# Side-chain swaps in a nanobody against a Burkholderiales ATPase

The target is an ATPase with chaperone activity from Burkholderiales, or possibly one domain of it: MADSQIDVPPSFVALYLPPGRLKPTLPREALIARHEFCEDLANLLVETARETIFRLGIAEIDVLERCERGLHLGDPPPVSREEGRWVVRRLAELMGWEDPGPLPVGGRTDEAAAGDLPRTPG

The starting binder is a nanobody: EVQLVESGGGLVQPGGSLTLSCAASGSIASAVLQAWYRQAPGKKRELVAGILRGGSTDYADSVKGRFTISRDNAKNSVYLQMNSLRAEDTAVYYCAVYSILEDNPEHWGQGTLVTVSS

The predicted pose of the binder on its target:
Amino acid sequence: MADSQIDVPPSFVALYLPPGRLKPTLPREALIARHEFCEDLANLLVETARETIFRLGIAEIDVLERCERGLHLGDPPPVSREEGRWVVRRLAELMGWEDPGPLPVGGRTDEAAAGDLPRTPG
Amino acid sequence: EVQLVESGGGLVQPGGSLTLSCAASGSIASAVLQAWYRQAPGKKRELVAGILRGGSTDYADSVKGRFTISRDNAKNSVYLQMNSLRAEDTAVYYCAVYSILEDNPEHWGQGTLVTVSS
Repeated sequence: MADSQIDVPPSFVALYLPPGRLKPTLPREALIARHEFCEDLANLLVETARETIFRLGIAEIDVLERCERGLHLGDPPPVSREEGRWVVRRLAELMGWEDPGPLPVGGRTDEAAAGDLPRTPG
Repeated sequence: EVQLVESGGGLVQPGGSLTLSCAASGSIASAVLQAWYRQAPGKKRELVAGILRGGSTDYADSVKGRFTISRDNAKNSVYLQMNSLRAEDTAVYYCAVYSILEDNPEHWGQGTLVTVSS
């Protein structure tokens, strides 16, 4: 059986749609695969996030930041910076938590954080 | 705590097959993501394949259709089946597991060498 008729959410398609372009940078099959991977990752983190809140008593935003940092471990990390933010925003939605918002504008492609301020590469 | 040991590497002809194994000293069933990476001489390490606790997988474009990641939680093991091997698959292959929100969120093996040569 072919994969189900899963539509890729516009929020995920946007990760692969450069400004001013009409077509994503990935073929439909690849978009579906990446979205399914990121969606499943977000769902797996629900239980862990709930346990972390209970165990540590920290704020919801702090849990989301920890998740995002954890998603960027590895060399290279298993998801892009944009995908990691998408996962964390999706996690917030699944938990009923406040949306942490999109990645900051203009900071995405720098090799290192542009400033010497505390790092938030998340 | 968890230690990972890769095995199954070796010399193989182009078009051949190998199965890599990654044995863990403890349970990896709670890991969120288990992955295989590789690093060829003089190149940056790359993610080859990953498998989520829920069973979803992803693959680098260069190996899609040829490699299959799997796991056996009863044996605390992760596997990489490599078919239709090519010279460009020559690399040291590393196993990694990720727990994300734990104190020690990332564990790596020492690597196993795969050489594809006629």

The site on the target includes a helical stretch from Arg34 to Arg55, another from Val63 to Leu71, and a loop from Leu73 to Pro78. The nanobody meets it with its three binding loops, CDR1 to CDR3, and part of its framework. Residues are numbered sequentially along each chain, without an antibody numbering scheme.

All structures and changes in binding here are computed, and none is measured. Each trial makes one or more swaps in the baseline, the best binder so far, and is compared with it.

## CDR3 and the target loop

Trial 1 changes glutamate 106 to tyrosine and is predicted to be neutral. Either side chain rests against target Leu73, while binder Tyr98 loses its contact with that leucine. The ring finds no new partner, and the starting design remains the baseline.

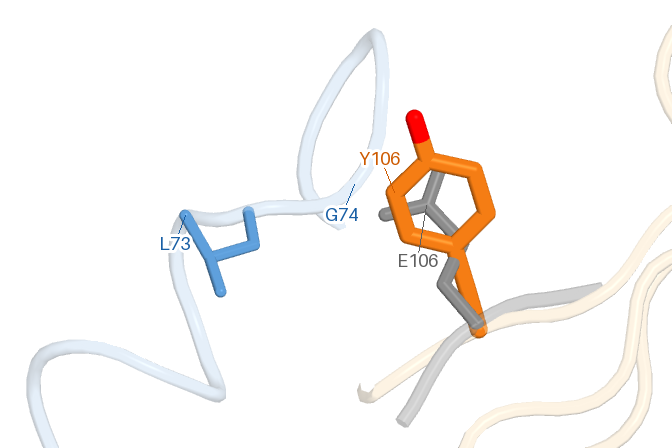
Glutamate 106 to tyrosine, with the old side chain in gray, the new one in orange, and target Leu73 and Gly74 in blue. The close-ups each come from a single predicted structure, whose polar contacts are dashed; the text counts only contacts that most of the models share.

Trial 2, serine 99 to phenylalanine, is expected to help. Neither residue holds a steady contact with the target, but binder Val32 now reaches target Leu45. The benefit may be indirect, with the bulky ring supporting a useful shape in the binding loops. Phe99 joins the baseline.

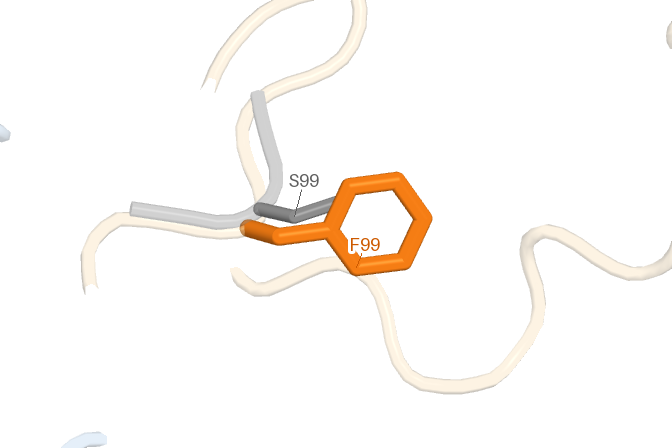
Serine 99 to phenylalanine, with no target residue near enough to show.

## CDR1, CDR2 and the helical face

Trial 3 pairs arginine 53 to phenylalanine with glutamate 102 to glutamine, and is predicted to destabilize the complex greatly. Phe53 still lies against target Leu44 but cannot make the arginine's hydrogen bond to that residue's backbone. Binder position 102 has no stable contact before or after, and binder Tyr37 gains one with target Asp75. The missing hydrogen bond may contribute, though the swaps are not separated here. Both are dropped.

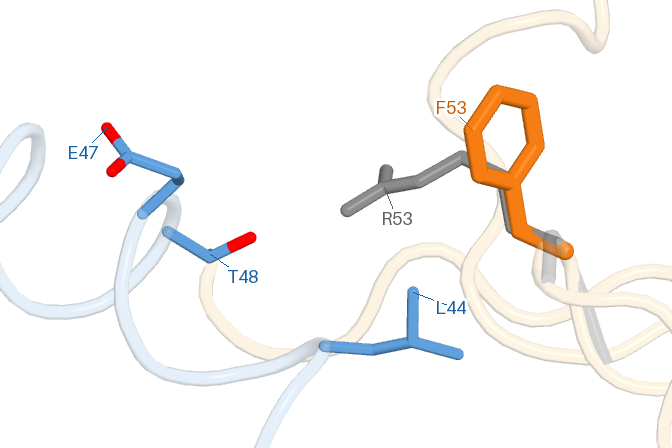
Arginine 53 to phenylalanine, beside target Leu44, Glu47 and Thr48.

In trial 4, serine 56 to threonine is predicted to stabilize the complex. Threonine keeps the serine's hydrogen bond and packing with target Asp40 and extends to target Glu36 and Phe37. Binder Leu33 also meets that phenylalanine, although binder Glu106 loses a hydrogen bond to the backbone of target Gly74. The extra methyl group plausibly fills space against the helix while the hydroxyl keeps its partner. Thr56 is carried forward.

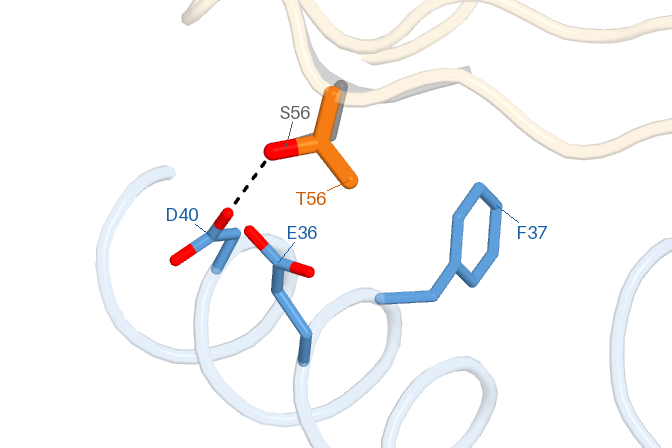
Serine 56 to threonine, with target Glu36, Phe37 and Asp40.

Trial 5 takes valine 32 to tryptophan, leaving the design about as likely to bind, by the model. Valine sits on target Leu44 and Leu45, whereas the larger ring reaches target Leu41, Leu71 and Pro78. Along the target loop, binder Arg45 and Tyr98 gain contacts and binder Glu106 leaves target Leu73. One hydrophobic patch seems to be traded for another, and Val32 stays.

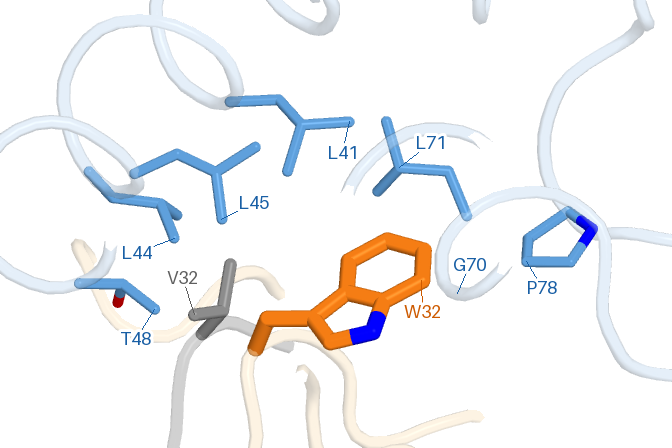
Valine 32 to tryptophan, among target residues including Leu41, Leu44, Leu45, Leu71 and Pro78.

Arginine 53 to lysine, in trial 6, is expected to make little difference. Lysine keeps the positive charge and the contact with target Leu44 but loses the backbone hydrogen bond, while binder Arg45 picks up target Pro76. That bond alone is therefore unlikely to explain trial 3, where the lost charge, the rigid ring or the accompanying swap may matter more. The baseline keeps Arg53.

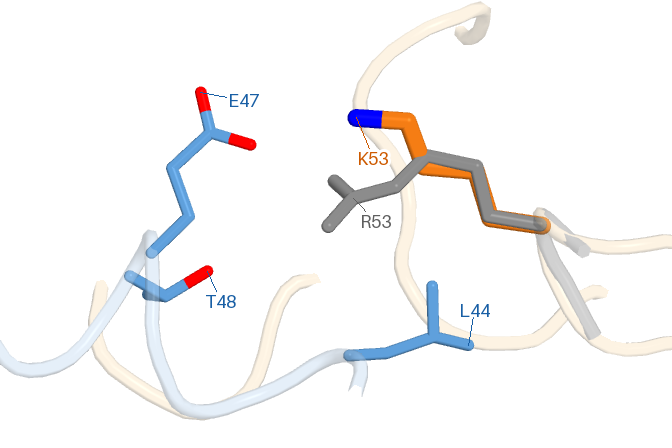
Arginine 53 to lysine, near target Leu44, Glu47 and Thr48.

Trial 7 combines aspartate 58 to asparagine with phenylalanine 99 to proline, and is predicted to be strongly deleterious. Asn58 stays against target Phe37, but the salt bridge to target Arg34 becomes an ordinary hydrogen bond. Pro99 gives up the ring's faint contact with target Thr48 and restricts the CDR3 backbone. Either weaker charge attraction or an altered loop could be responsible, and neither swap is kept.

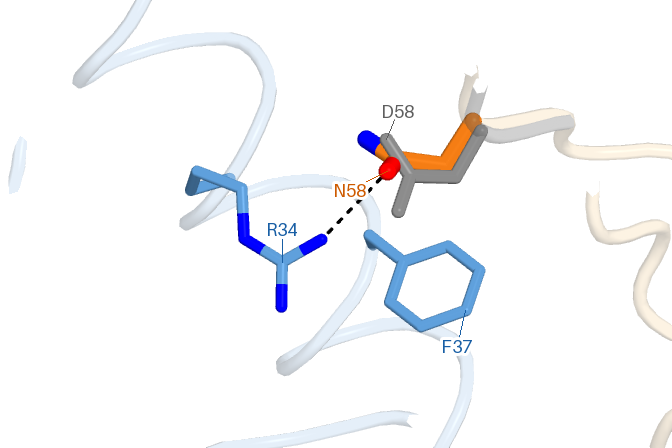
Aspartate 58 to asparagine, facing target Arg34 and Phe37.

## The tip and flank of CDR3

Trial 8 lengthens aspartate 103 to glutamate, with a neutral predicted effect. The aspartate forms a salt bridge with target Arg55, while the glutamate has no lasting partner. Binder Tyr98 gains a contact with target Pro78. The bridge may be worth little, as is common for charges exposed to water, or the new packing may offset its loss. Asp103 remains.

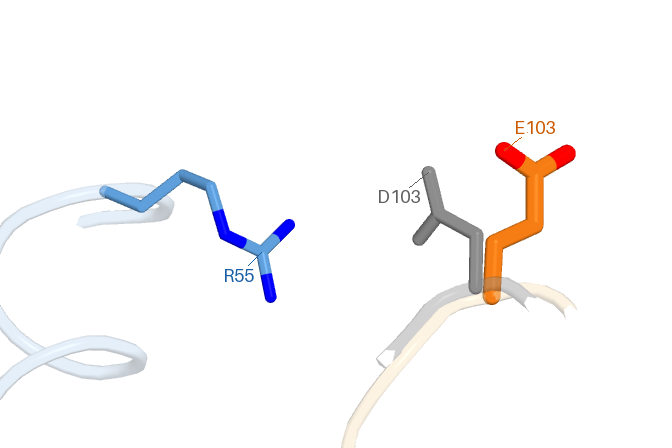
Aspartate 103 to glutamate, with target Arg55.

Trial 9 changes leucine 101 to phenylalanine and glutamate 106 to tryptophan, a pair expected neither to help nor to hurt. Phe101 retains target Thr48, Arg66 and Cys67, but loses target Ala49 and the hydrogen bond from its own backbone to target Arg55. Trp106 exchanges target Leu73 for Gly74 and Asp75, and bonds to the backbone of target Pro76.

The nanobody also shifts on the site. Its Arg53 and Tyr98 gain hydrogen bonds, its Tyr37 loses one, and its Val32 and Leu33 shed some packing. Gains and losses appear to cancel, and the baseline is unchanged.

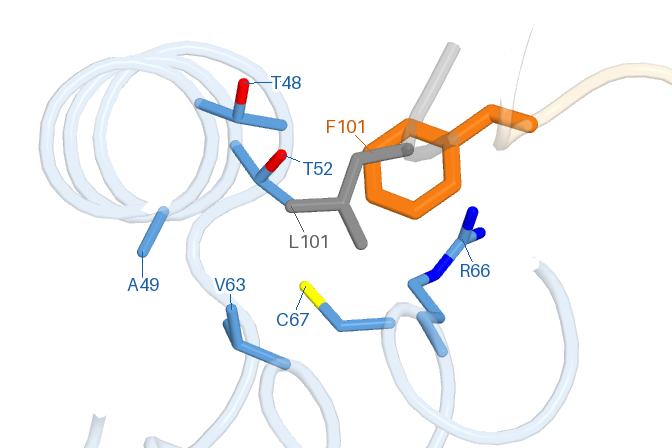
Leucine 101 to phenylalanine, among target residues including Thr48, Ala49, Arg66 and Cys67.

With leucine 101 to valine, trial 10 leaves predicted stability about the same. The smaller residue keeps and loses the same partners as Phe101, while binder Arg45 and Tyr98 gain contacts with target Pro76 and Pro78, respectively. This spot seems to accept hydrophobic side chains of several sizes. Leu101 is retained.

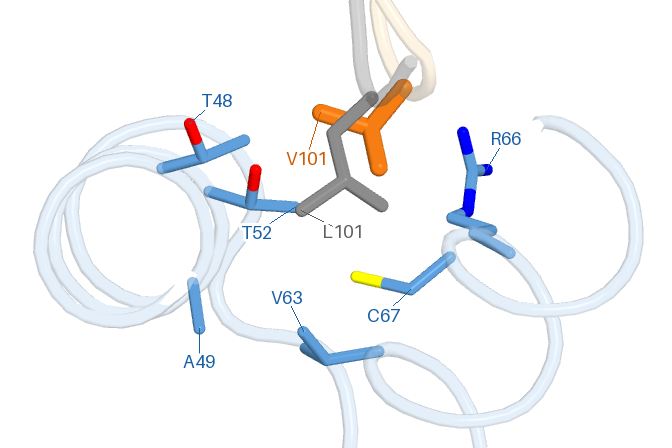
Leucine 101 to valine, with target Thr48, Ala49, Thr52, Val63, Arg66 and Cys67.

Trial 11 joins glutamate 102 to glycine with glutamate 106 to tyrosine, and is predicted to be beneficial. Binder position 102 only grazes target Arg55 in either form. Tyr106 covers target Gly74 as well as Leu73, and binder Tyr98 gains a hydrogen bond to the backbone of target Gly74 and packing against target Pro78.

Since Tyr106 alone is predicted to be neutral in trial 1, glycine's flexibility may let CDR3 settle against the target loop. The baseline has changed since that trial, however, so neither swap can take sole credit. Both are carried forward.

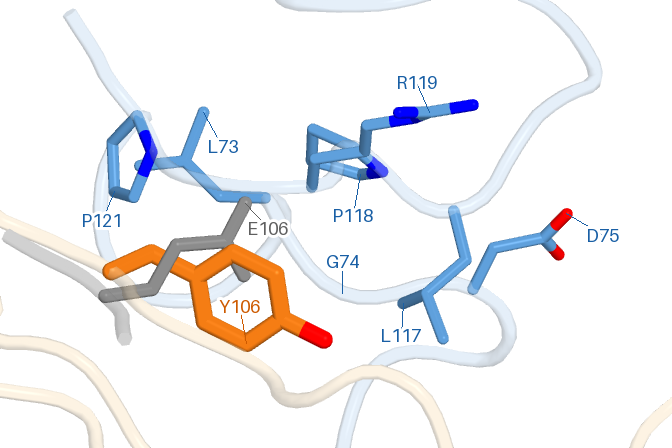
Glutamate 106 to tyrosine, with target Leu73, Gly74 and Asp75 and residues near the target's C terminus.

## Across the helical face and the adjoining loop

In trial 12, threonine 56 to asparagine is predicted to be neutral. Asparagine preserves the hydrogen bond to target Asp40 but loses the packing against target Glu36 and Phe37, and binder Leu33 also leaves that ring. Given trial 4, a cost would be expected, and the contacts do not explain its absence. Thr56 stays.

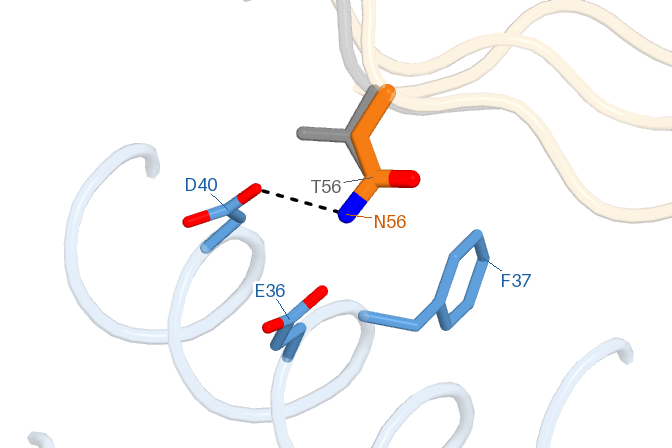
Threonine 56 to asparagine, beside target Glu36, Phe37 and Asp40.

Trial 13, valine 32 to asparagine with tyrosine 98 to lysine, makes the design far less likely to bind, by the model. Where valine lies against target Leu44 and Leu45, Asn32 only brushes the former. Lys98 loses the tyrosine's hydrogen bond and packing at target Gly74, along with target Pro78, and merely skims target Gly70 and Leu73.

The nanobody moves, so that its Thr56 and Leu101 gain contacts while its Arg53 and Ile100 lose some. Both swaps put strongly polar groups against a largely nonpolar surface, which is a likely cause, though their shares are unknown. Neither is kept.

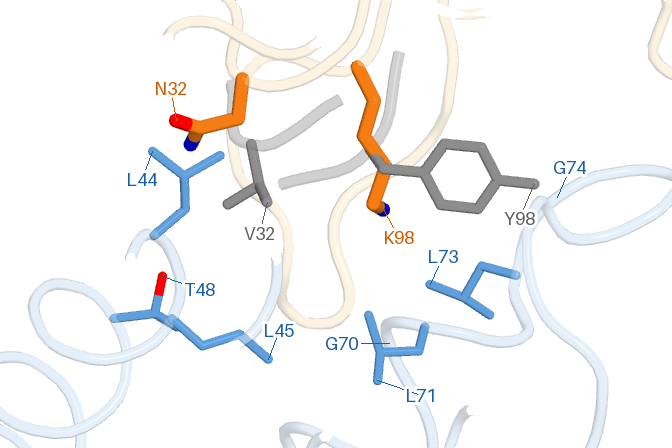
Tyrosine 98 to lysine and valine 32 to asparagine, with target residues including Leu44, Leu45, Gly70, Leu73 and Gly74.

Trial 14 changes valine 32 to leucine and phenylalanine 99 to isoleucine, and is expected to hurt badly. Leu32 keeps the valine's partners, target Leu44 and Leu45, and Ile99 loses only a glancing contact with target Thr48. These contacts do not account for so large an effect. Because position 32 tolerates tryptophan, suspicion falls on a structural role for Phe99, but this is unproven. The baseline stands.

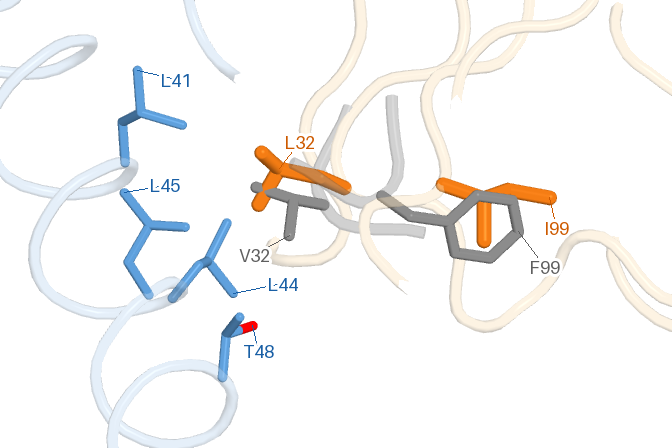
Valine 32 to leucine and phenylalanine 99 to isoleucine, near target Leu41, Leu44, Leu45 and Thr48.

For tyrosine 106 to leucine, in trial 15, the prediction is essentially no change. Leucine holds target Leu73 but not Gly74. Binder Arg45 loses its salt bridge to target Asp75, and binder Tyr98 its hydrogen bond to target Gly74, suggesting that these polar links are dispensable. The baseline keeps Tyr106.

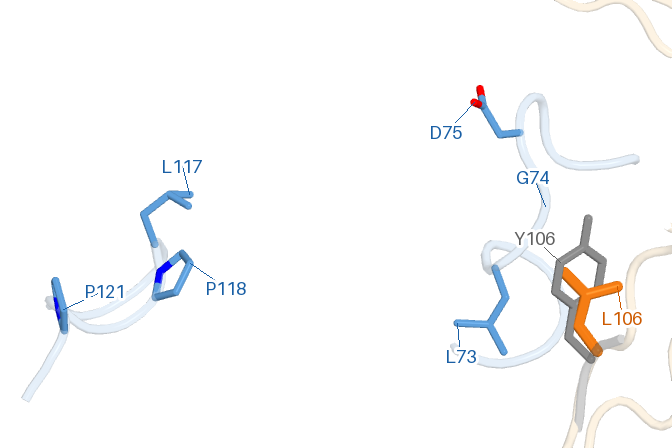
Tyrosine 106 to leucine, with target residues including Leu73, Gly74 and Asp75.

Trial 16 turns isoleucine 100 to asparagine and is predicted to destabilize the complex severely. Isoleucine nestles among target Leu45, Cys67, Gly70 and Leu71, spanning both helical stretches. Asparagine leaves them all and scarcely reaches target Thr48. The nanobody repositions, its Arg53 loses the bond to target Leu44, and its Tyr98 slides from target Gly74 to Gly70 and Leu71. An amide probably cannot repay the cost of shedding water in this hydrophobic pocket. Ile100 remains.

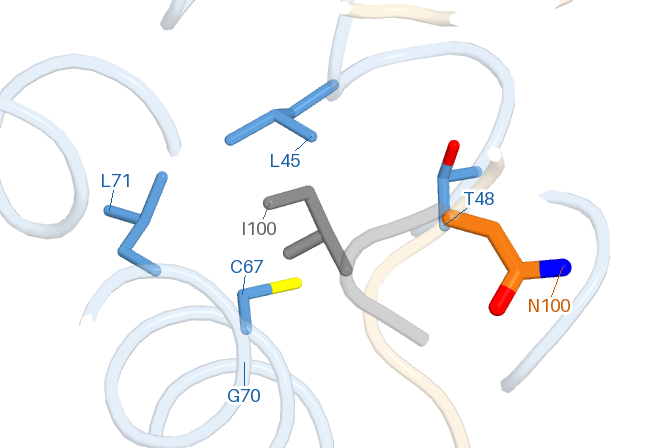
Isoleucine 100 to asparagine, among target Leu45, Thr48, Cys67, Gly70 and Leu71.

## Around target Phe37

Trial 17, aspartate 58 to glutamate, is expected to have little effect. Both acids form the salt bridge with target Arg34 and lean on target Phe37. Extra length appears acceptable when the charge is preserved, and Asp58 stays.

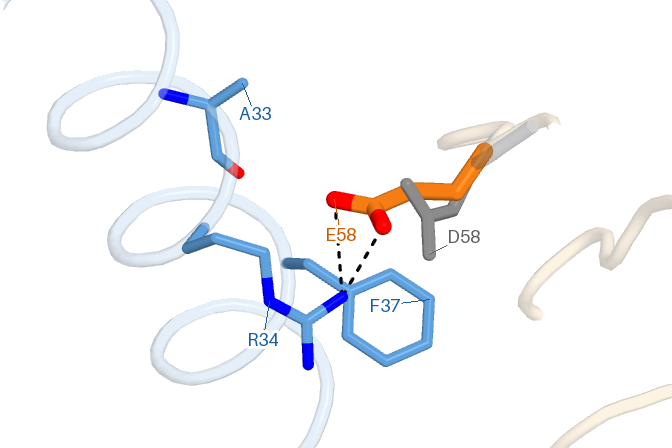
Aspartate 58 to glutamate, with target Ala33, Arg34 and Phe37.

Trial 18 pairs leucine 33 to glutamate with tyrosine 106 to phenylalanine, and is predicted to be highly deleterious. Leucine packs against target Phe37 and Pro78, whereas glutamate hardly meets either, and the nanobody shifts. Phe106 keeps the tyrosine's contacts with target Leu73 and Gly74. Since position 106 tolerates varied residues, a charge between nonpolar rings at position 33 is the likelier cause, although it is not tested alone. Both swaps are dropped.

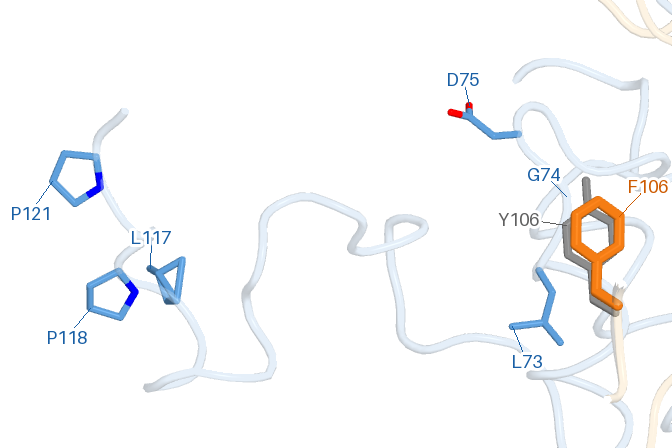
Tyrosine 106 to phenylalanine, beside target residues including Leu73, Gly74 and Asp75.

## The whole interface

The best design is the baseline from trial 11, which is far more likely to bind than the start, by the model, and has a confidently predicted interface. It carries serine 56 to threonine, serine 99 to phenylalanine, glutamate 102 to glycine and glutamate 106 to tyrosine.

Its sequence is: EVQLVESGGGLVQPGGSLTLSCAASGSIASAVLQAWYRQAPGKKRELVAGILRGGTTDYADSVKGRFTISRDNAKNSVYLQMNSLRAEDTAVYYCAVYFILGDNPYHWGQGTLVTVSS

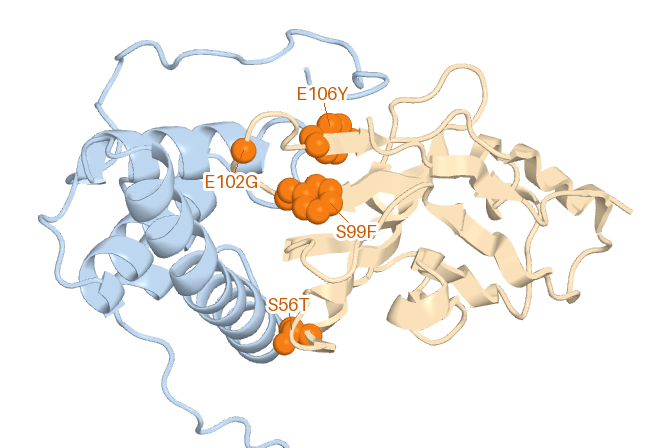
The final complex, with the target in pale blue, the binder in pale orange and the side chains that differ from the start as orange spheres.

The predictions favor a hydrophobic center. The clearest case is binder Ile100, lodged between the target's helical stretches. Paired swaps suggest that binder positions 32 and 33 should also stay nonpolar, and that position 98 suits an aromatic ring against the target loop. Binder position 101 accepts several hydrophobic sizes. Binder Tyr37, Leu47 and Leu52 add packing but are untested.

Around that center, the predictions favor a binder with a small hydrogen-bonding residue such as threonine at 56 for target Asp40, an acid at 58 for target Arg34, and arginine or lysine at 53. Within CDR3 they favor Phe99, despite its slight contact, and Gly102 together with tyrosine or leucine at 106. They argue against strongly polar or charged side chains in the hydrophobic center and, less certainly, against removing the charges at binder positions 53 and 58 or the ring at 99.